Designing a minibinder against the fimbrial protein HifB

The target was HifB, a fimbrial protein from Haemophilus influenzae. Its site centered on a beta strand carrying basic and hydrophobic side chains, with tyrosine-bearing loops nearby.

Target sequence: MLDIPPKPDAAFLAKHGSFMQIAIRSRLKLFYRPAKLSLDPFDAMKKVVFKATPKGVLVDNQTPYYMNYIGLLHQNKPAKNVKMVAPFSQAVFEAKGVRSGDKLKWVLVNDYGADQEGDAIAQ

Starting minibinder, 64 residues: MLKLKLVFEKDKVKVNDVELDVSDKLREYVTEVDVEGEDGEFEEEDYIVRIDPARKILVIEEKE

Structure prediction before any mutation:
Amino acid sequence: MLDIPPKPDAAFLAKHGSFMQIAIRSRLKLFYRPAKLSLDPFDAMKKVVFKATPKGVLVDNQTPYYMNYIGLLHQNKPAKNVKMVAPFSQAVFEAKGVRSGDKLKWVLVNDYGADQEGDAIAQ
Amino acid sequence: MLKLKLVFEKDKVKVNDVELDVSDKLREYVTEVDVEGEDGEFEEEDYIVRIDPARKILVIEEKE
């Protein structure tokens, strides 16, 4: 059964900007991207640094974008506590036995909803 | 029908009952919002808005 909200009138739209109506309820992450960020989003994904630590991988995101990681592999084993890393922020993804020079494979969901895969070398 | 109310001000954006201070133009922002509807995309004078309920995201981009 669909809820059908009332249509907005022209005066409401002119006063409040754009208005869209949807029949299905969802809780969404809203990303707001200003114009003129210093890096292209695909280049920014390559600028994230992955550092070996005793607890796993320190993911150092010194870019203006959220990095919405959904996976990180070391020796084909998934890291734990994988999560989104805020702009200019760090997080630790838990993994055993990560050493400098080890190859990592990451997966994130970009703010256009597409999966993006890549590689990195643990520092 | 999409129930998404957008209000754009100088350094603020309001989406339904959620308000973001976006005065720092050097980074992205994220929040959560409840909306009704399906995926879509629409364009305003200064913004592009994309909705992907399957990925549970809504993206607002400022135009250049």

Two binder strands flanked that target strand, pairing with its backbone between Ser26 and Arg33. Each candidate was made from the best design so far, called the parent sequence. All structures and binding effects here were computed, not measured, and may be mistaken.

1. We begin with E36P. The binder's Glu36 sat at the end of a pairing strand and formed a salt bridge with target Arg25. The candidate was predicted to bind far worse, and no reliable complex emerged. Proline removed both the charge and a backbone NH, so it may have cost the salt bridge and distorted the strand.

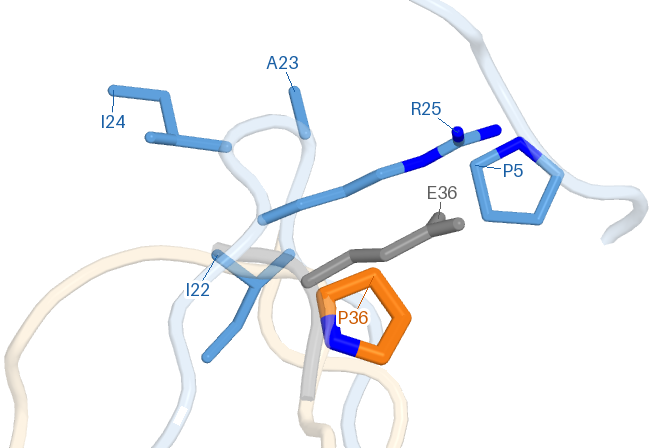
E36P near target Ala23, Ile24 and Arg25, with the old side chain in gray, the new one in orange and target residues in blue. Only one of the repeated predictions is pictured each time, with dashes for its possible hydrogen bonds; the text goes by what most predictions agree on, which may be fewer bonds.

2. E28I changed a binder loop. Glu28 lay against target Arg33, Tyr65 and Tyr66, made a salt bridge to Arg33, and hydrogen-bonded to the backbones of Pro64 and Tyr66. The edit was computed to be highly unfavorable, leaving the binder's placement uncertain. A likely reason was that isoleucine could replace none of the carboxylate's polar interactions.

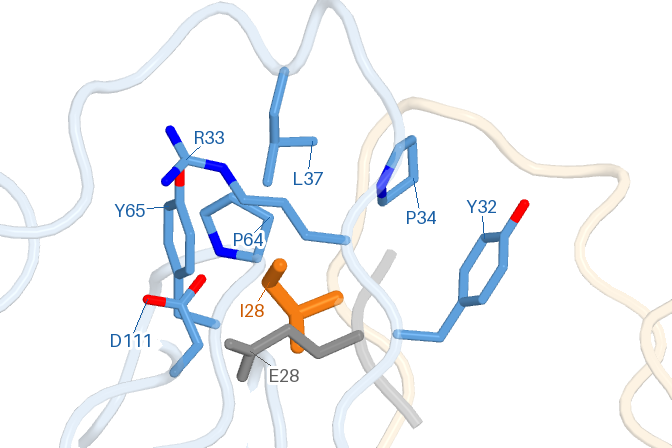
E28I among target Arg33, Pro64 and Tyr65.

3. Next came L26P+R27E, in the same loop. Leu26 grazed target Leu37, Pro64 and Phe88, while Arg27 hydrogen-bonded to target Tyr66 and rested on Pro87. Predicted binding was far worse, with no dependable pose. Proline may have bent the loop, or the charge reversal may have been poorly tolerated.

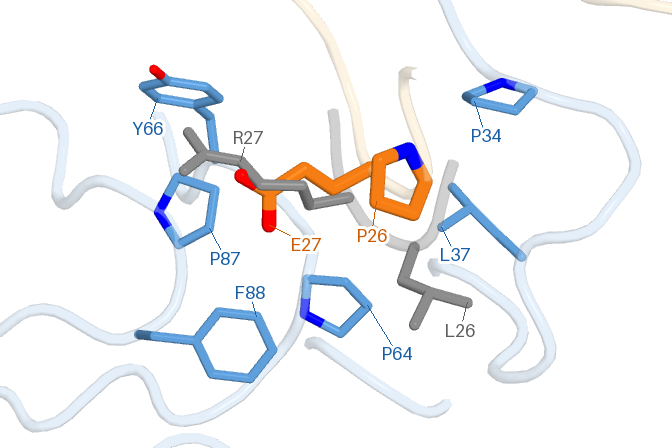
L26P+R27E beside target Pro64, Tyr66, Pro87 and Phe88.

4. E28L returned to the glutamate that met target Arg33, Tyr65 and Tyr66. This candidate was predicted to bind far worse and could not be placed with confidence. Two aliphatic replacements had now fared alike, suggesting that hydrophobic packing was no substitute for the acid.

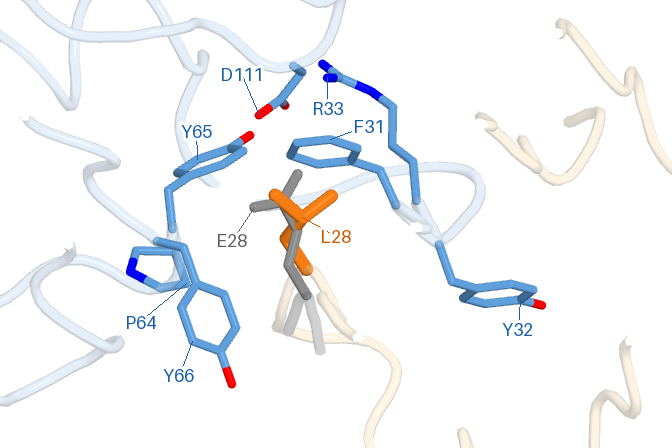
E28L with target Arg33, Tyr65 and Tyr66.

5. R27Y+F42L replaced the arginine that reached target Tyr66 and Pro87, along with a strand phenylalanine that had no lasting target contact. The pair was computed to be strongly unfavorable and gave no trustworthy complex. Tyrosine might have fitted the loop poorly, or losing Phe42 might have disturbed the binder's own fold.

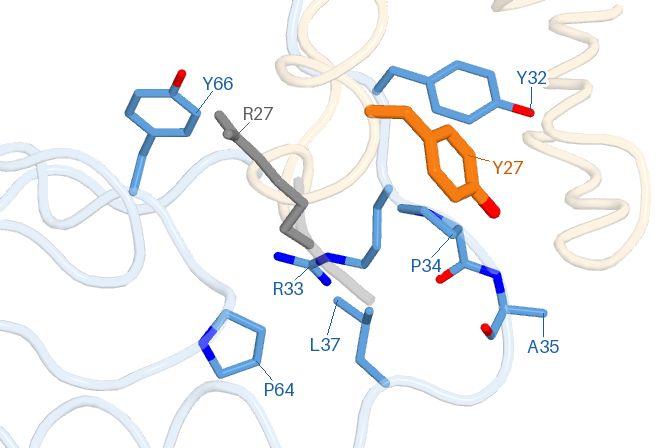
R27Y near target Leu37, Pro64 and Tyr66.

6. With D52F we move to a binder strand where Asp52 only brushed target Gly113. The candidate was predicted to bind better and became the parent sequence. Phe52 lay against target Tyr112 and Gly113. The ring probably covered this loop more fully, and removing a negative charge near target Asp111 may also have helped.

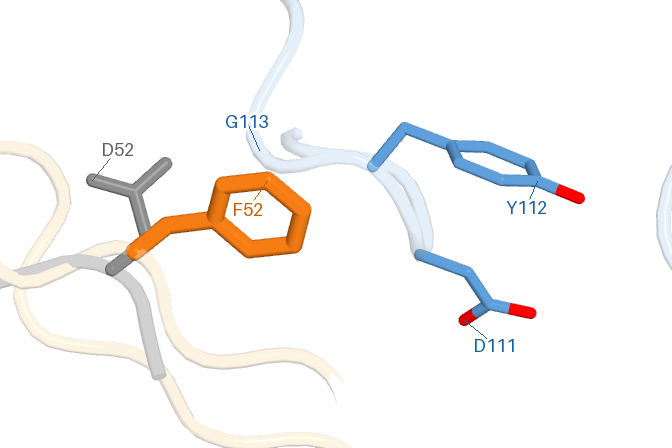
D52F beside target Asp111, Tyr112 and Gly113.

7. E32R+E36M altered two acids on a pairing strand. Glu32 formed salt bridges with target Arg27 and Lys29, and Glu36 touched target Arg25. The candidate was predicted to bind far worse, with no well-defined pose. An arginine facing this basic patch was plausibly repelled, though the methionine's share could not be separated.

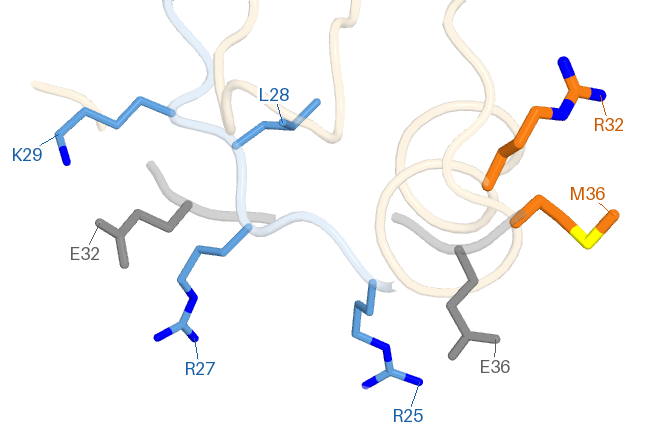
E32R+E36M along target Arg25, Arg27 and Lys29.

8. V30M+V35H changed two valines on that strand. Val30 contacted target Phe31, Tyr66 and Met84, while Val35 paired with the backbone of target Ser26 and touched Leu28. These edits were computed to be very unfavorable, and the binder found no convincing position. Compact, beta-branched valines suit strands, and either larger replacement could have crowded the pairing.

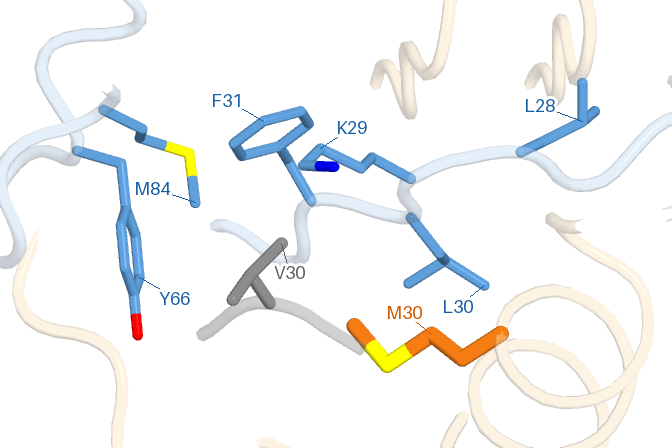
V30M near target Phe31, Tyr66 and Met84.

9. R27K exchanged one positive side chain for another where the binder's Arg27 hydrogen-bonded to target Tyr66. Predicted binding was about the same, so the parent sequence stayed. Lys27 lacked that bond but lay against target Pro64 and Pro87, suggesting that the bond was dispensable or that packing made up for it.

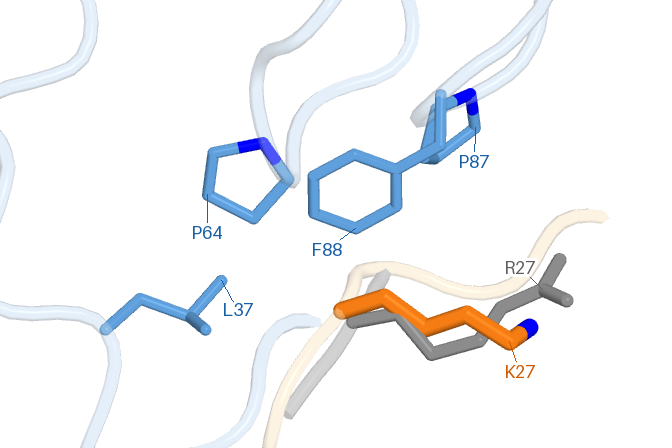
R27K beside target Pro64, Pro87 and Phe88.

10. Y29H+V59I placed an edit on each pairing strand. Tyr29 met target Tyr32 through packing and a backbone hydrogen bond, and Val59 touched target Asp111. The candidate was predicted to bind far better, and both edits were carried forward. His29 kept only the backbone bond, and Ile59 still touched Asp111. Elsewhere, binder Glu64 gained a hydrogen bond to the backbone of target Lys36, binder Glu28 no longer sat close to the like-charged Asp111, and binder Val30 lost contact with target Met84. A small repositioning may have eased repulsion, but neither edit could be credited alone.

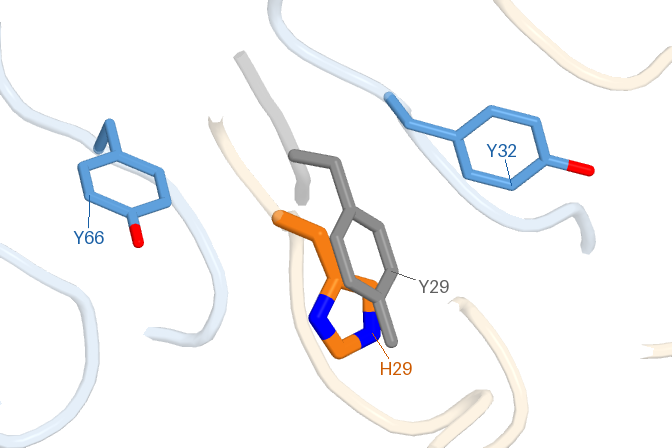
Y29H with target Tyr32 and Tyr66.

11. E43D+I60V shortened two side chains. Glu43 had no persistent target contact, whereas Ile60 rested on target Leu30 and Tyr32 and paired with the backbones of Phe31 and Arg33. The combination was computed to be favorable and became the parent sequence. Val60 kept those contacts, and Asp43 stayed off the interface. Binder His29 now packed against target Tyr32, Phe52 reached target Asp111, and Glu61 made a salt bridge with target Arg33, although Glu64 lost its hydrogen bond. Perhaps the binder settled more closely, through either edit or both.

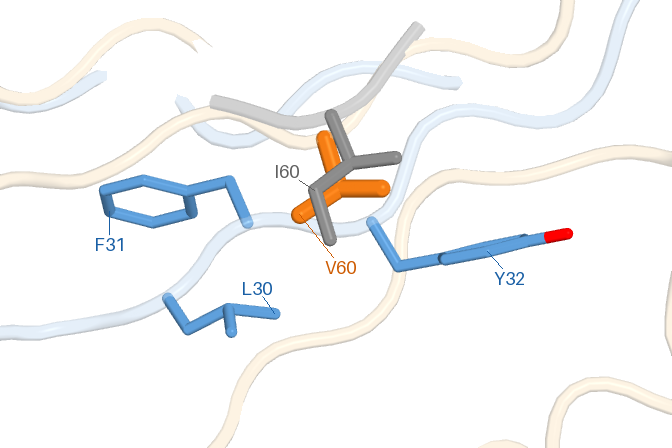
I60V against target Leu30, Phe31 and Tyr32.

12. L58V trimmed a strand leucine that touched target Leu28 and Leu30 and paired with the backbones of Lys29 and Phe31. The edit was computed to be roughly neutral and was not kept. Val58 preserved these contacts, while binder Glu36 lost touch with target Ala23. Either aliphatic side chain seemed adequate here.

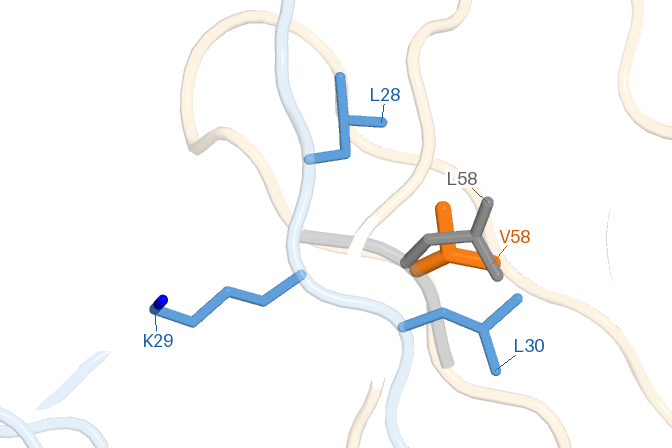
L58V alongside target Leu28, Lys29 and Leu30.

13. E28W+V60N replaced the acid paired with target Arg33 and the valine lying on target Leu30 and Tyr32. The candidate was predicted to bind far worse, and its pose was unreliable. Losing Glu28 could have sufficed, judging by the earlier single edits, but polar asparagine may also have been ill suited to its hydrophobic neighbors.

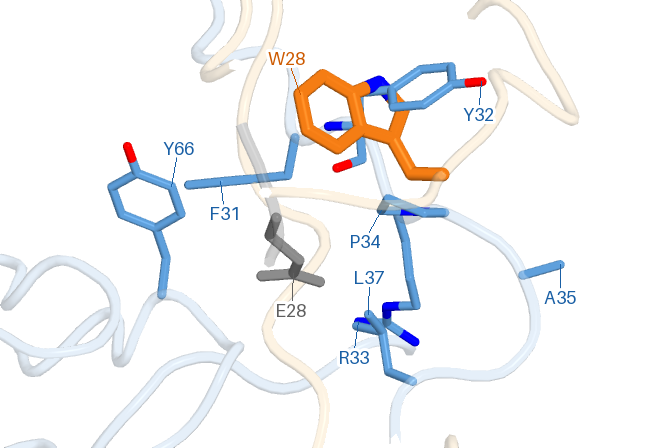
E28W near target Arg33, Pro34 and Tyr66.

14. R27K was then tried on the updated parent sequence, in which Arg27 hydrogen-bonded to target Tyr66 and touched Pro87 and Phe88. Predicted binding was essentially unchanged, and arginine stayed. Lys27 gave up the bond and contacted target Pro64, Pro87 and Phe88, apparently another even trade.

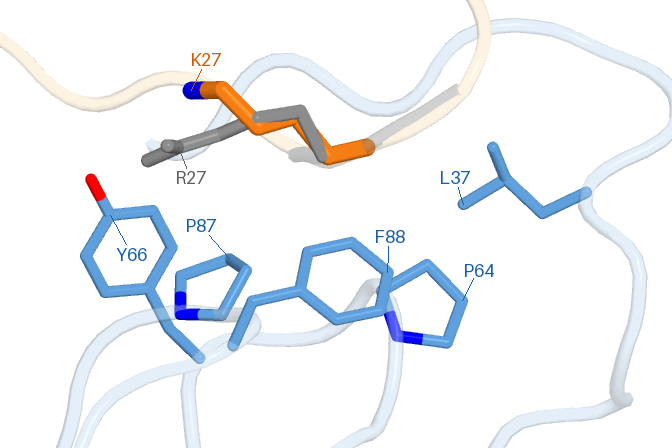
R27K among target Pro64, Tyr66, Pro87 and Phe88.

15. R27K+R50F combined that exchange, beside target Tyr66, Pro87 and Phe88, with an edit to binder Arg50, a strand residue that only grazed target Asp111. Together they were computed to be highly unfavorable, yielding no credible complex. Since R27K alone had been neutral on this parent sequence, R50F was the likely cause, by itself or in combination. Arg50's slight contact did not explain so large an effect.

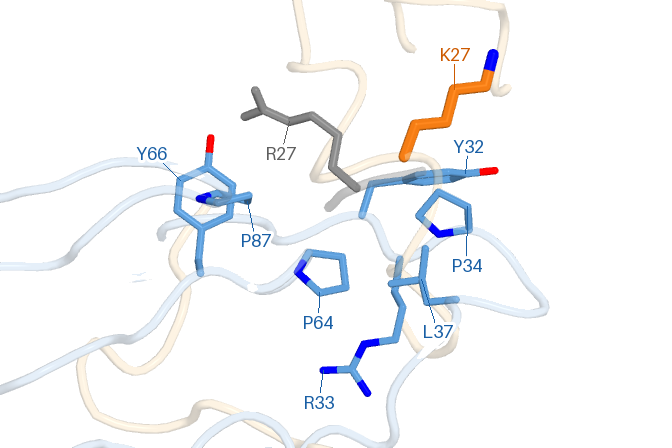
R27K near target Pro64, Tyr66 and Pro87.

16. D34S+I59L involved both pairing strands. Asp34 formed a salt bridge with target Arg27, and Ile59 touched target Asp111. The candidate was predicted to bind far worse. Ser34 merely skimmed target Arg25, Ser26 and Arg27, while Leu59 contacted target Phe31 and Asp111. Binder Lys56 and Ile57 gained packing, and His29 and Glu36 lost some. The missing salt bridge was a plausible cause, though giving up a beta-branched residue at position 59 may also have mattered.

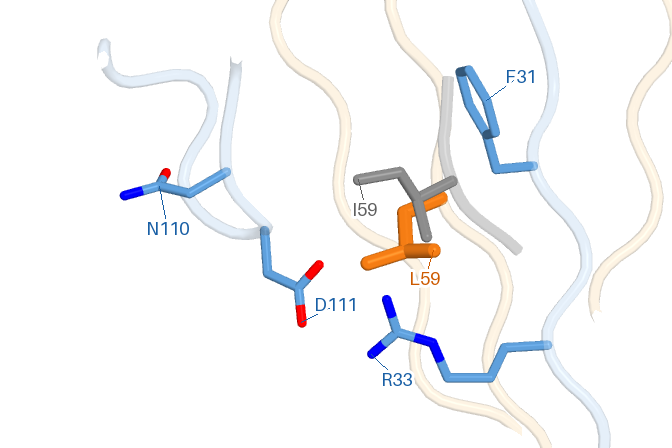
I59L beside target Phe31, Arg33 and Asp111.

17. K25R+G37R put arginines in two binder loops. Lys25 lightly touched target Pro34 and Leu37, and Gly37 just reached target Ile24. The candidate was predicted to bind about as well as the parent sequence and was not adopted. Arg25 rested on target Pro34. Arg37 lay along target Pro5, Pro6 and Lys7 and hydrogen-bonded to the backbones of Pro5 and Ile24, and the two chains' amino-terminal segments also met. These added contacts did not explain the flat result, though ordering a flexible tail may have offset their benefit.

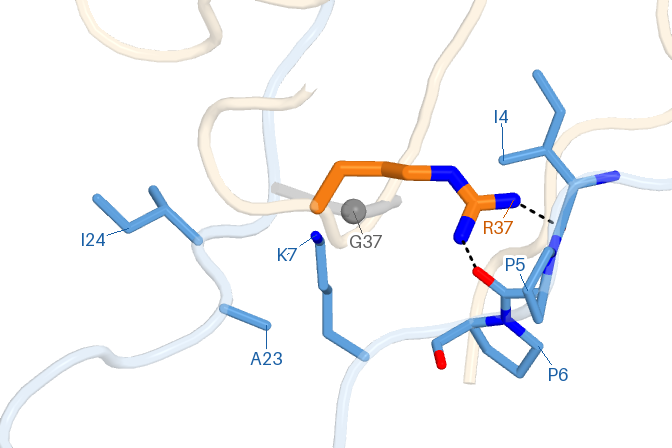
G37R with target Pro5, Pro6, Lys7 and Ile24.

The best design overall was candidate 11, carrying Y29H+E43D+D52F+V59I+I60V. It was predicted to bind far better than the starting design, with a confidently modelled interface.

Final sequence: MLKLKLVFEKDKVKVNDVELDVSDKLREHVTEVDVEGEDGEFDEEDYIVRIFPARKILIVEEKE

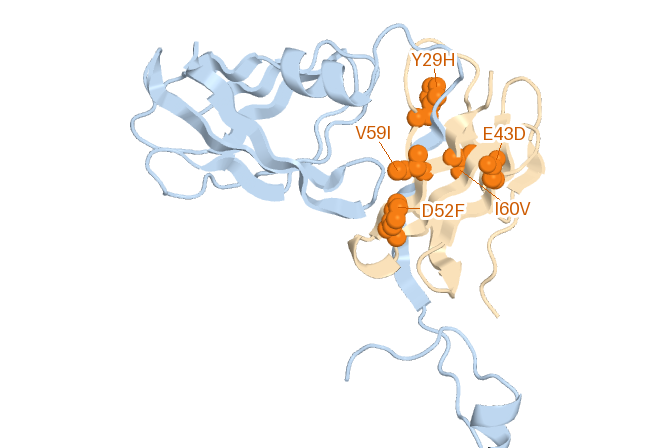
The whole final complex, with the target in pale blue, the binder in pale orange and side chains that differ from the start as orange spheres.

So what did this target want from a binder? The predictions favored two strands, binder positions 29 to 35 and 56 to 62, pairing with the target backbone from either side. Aliphatic side chains at binder positions 30, 33, 35 and 57, 58 and 60 covered target Leu28, Leu30, Phe31 and Tyr32, with leucine or valine serving at 58. Phenylalanine at 52 was favored against target Tyr112 and Gly113. Binder His29 with Ile59, and Asp43 with Val60, were supported only as pairs.

Around that core, the predictions favored acids facing the target's basic residues, most clearly binder Glu28 at target Arg33. Binder Glu32, Asp34 and Glu36 faced target Arg25, Arg27 and Lys29, though the evidence for each charge was less direct. Arginine or lysine served at binder position 27. The predictions argued against hydrophobic replacements for Glu28, proline at 36, and probably phenylalanine at 50, and they offered no clear reward for extra contacts with the target's amino terminus.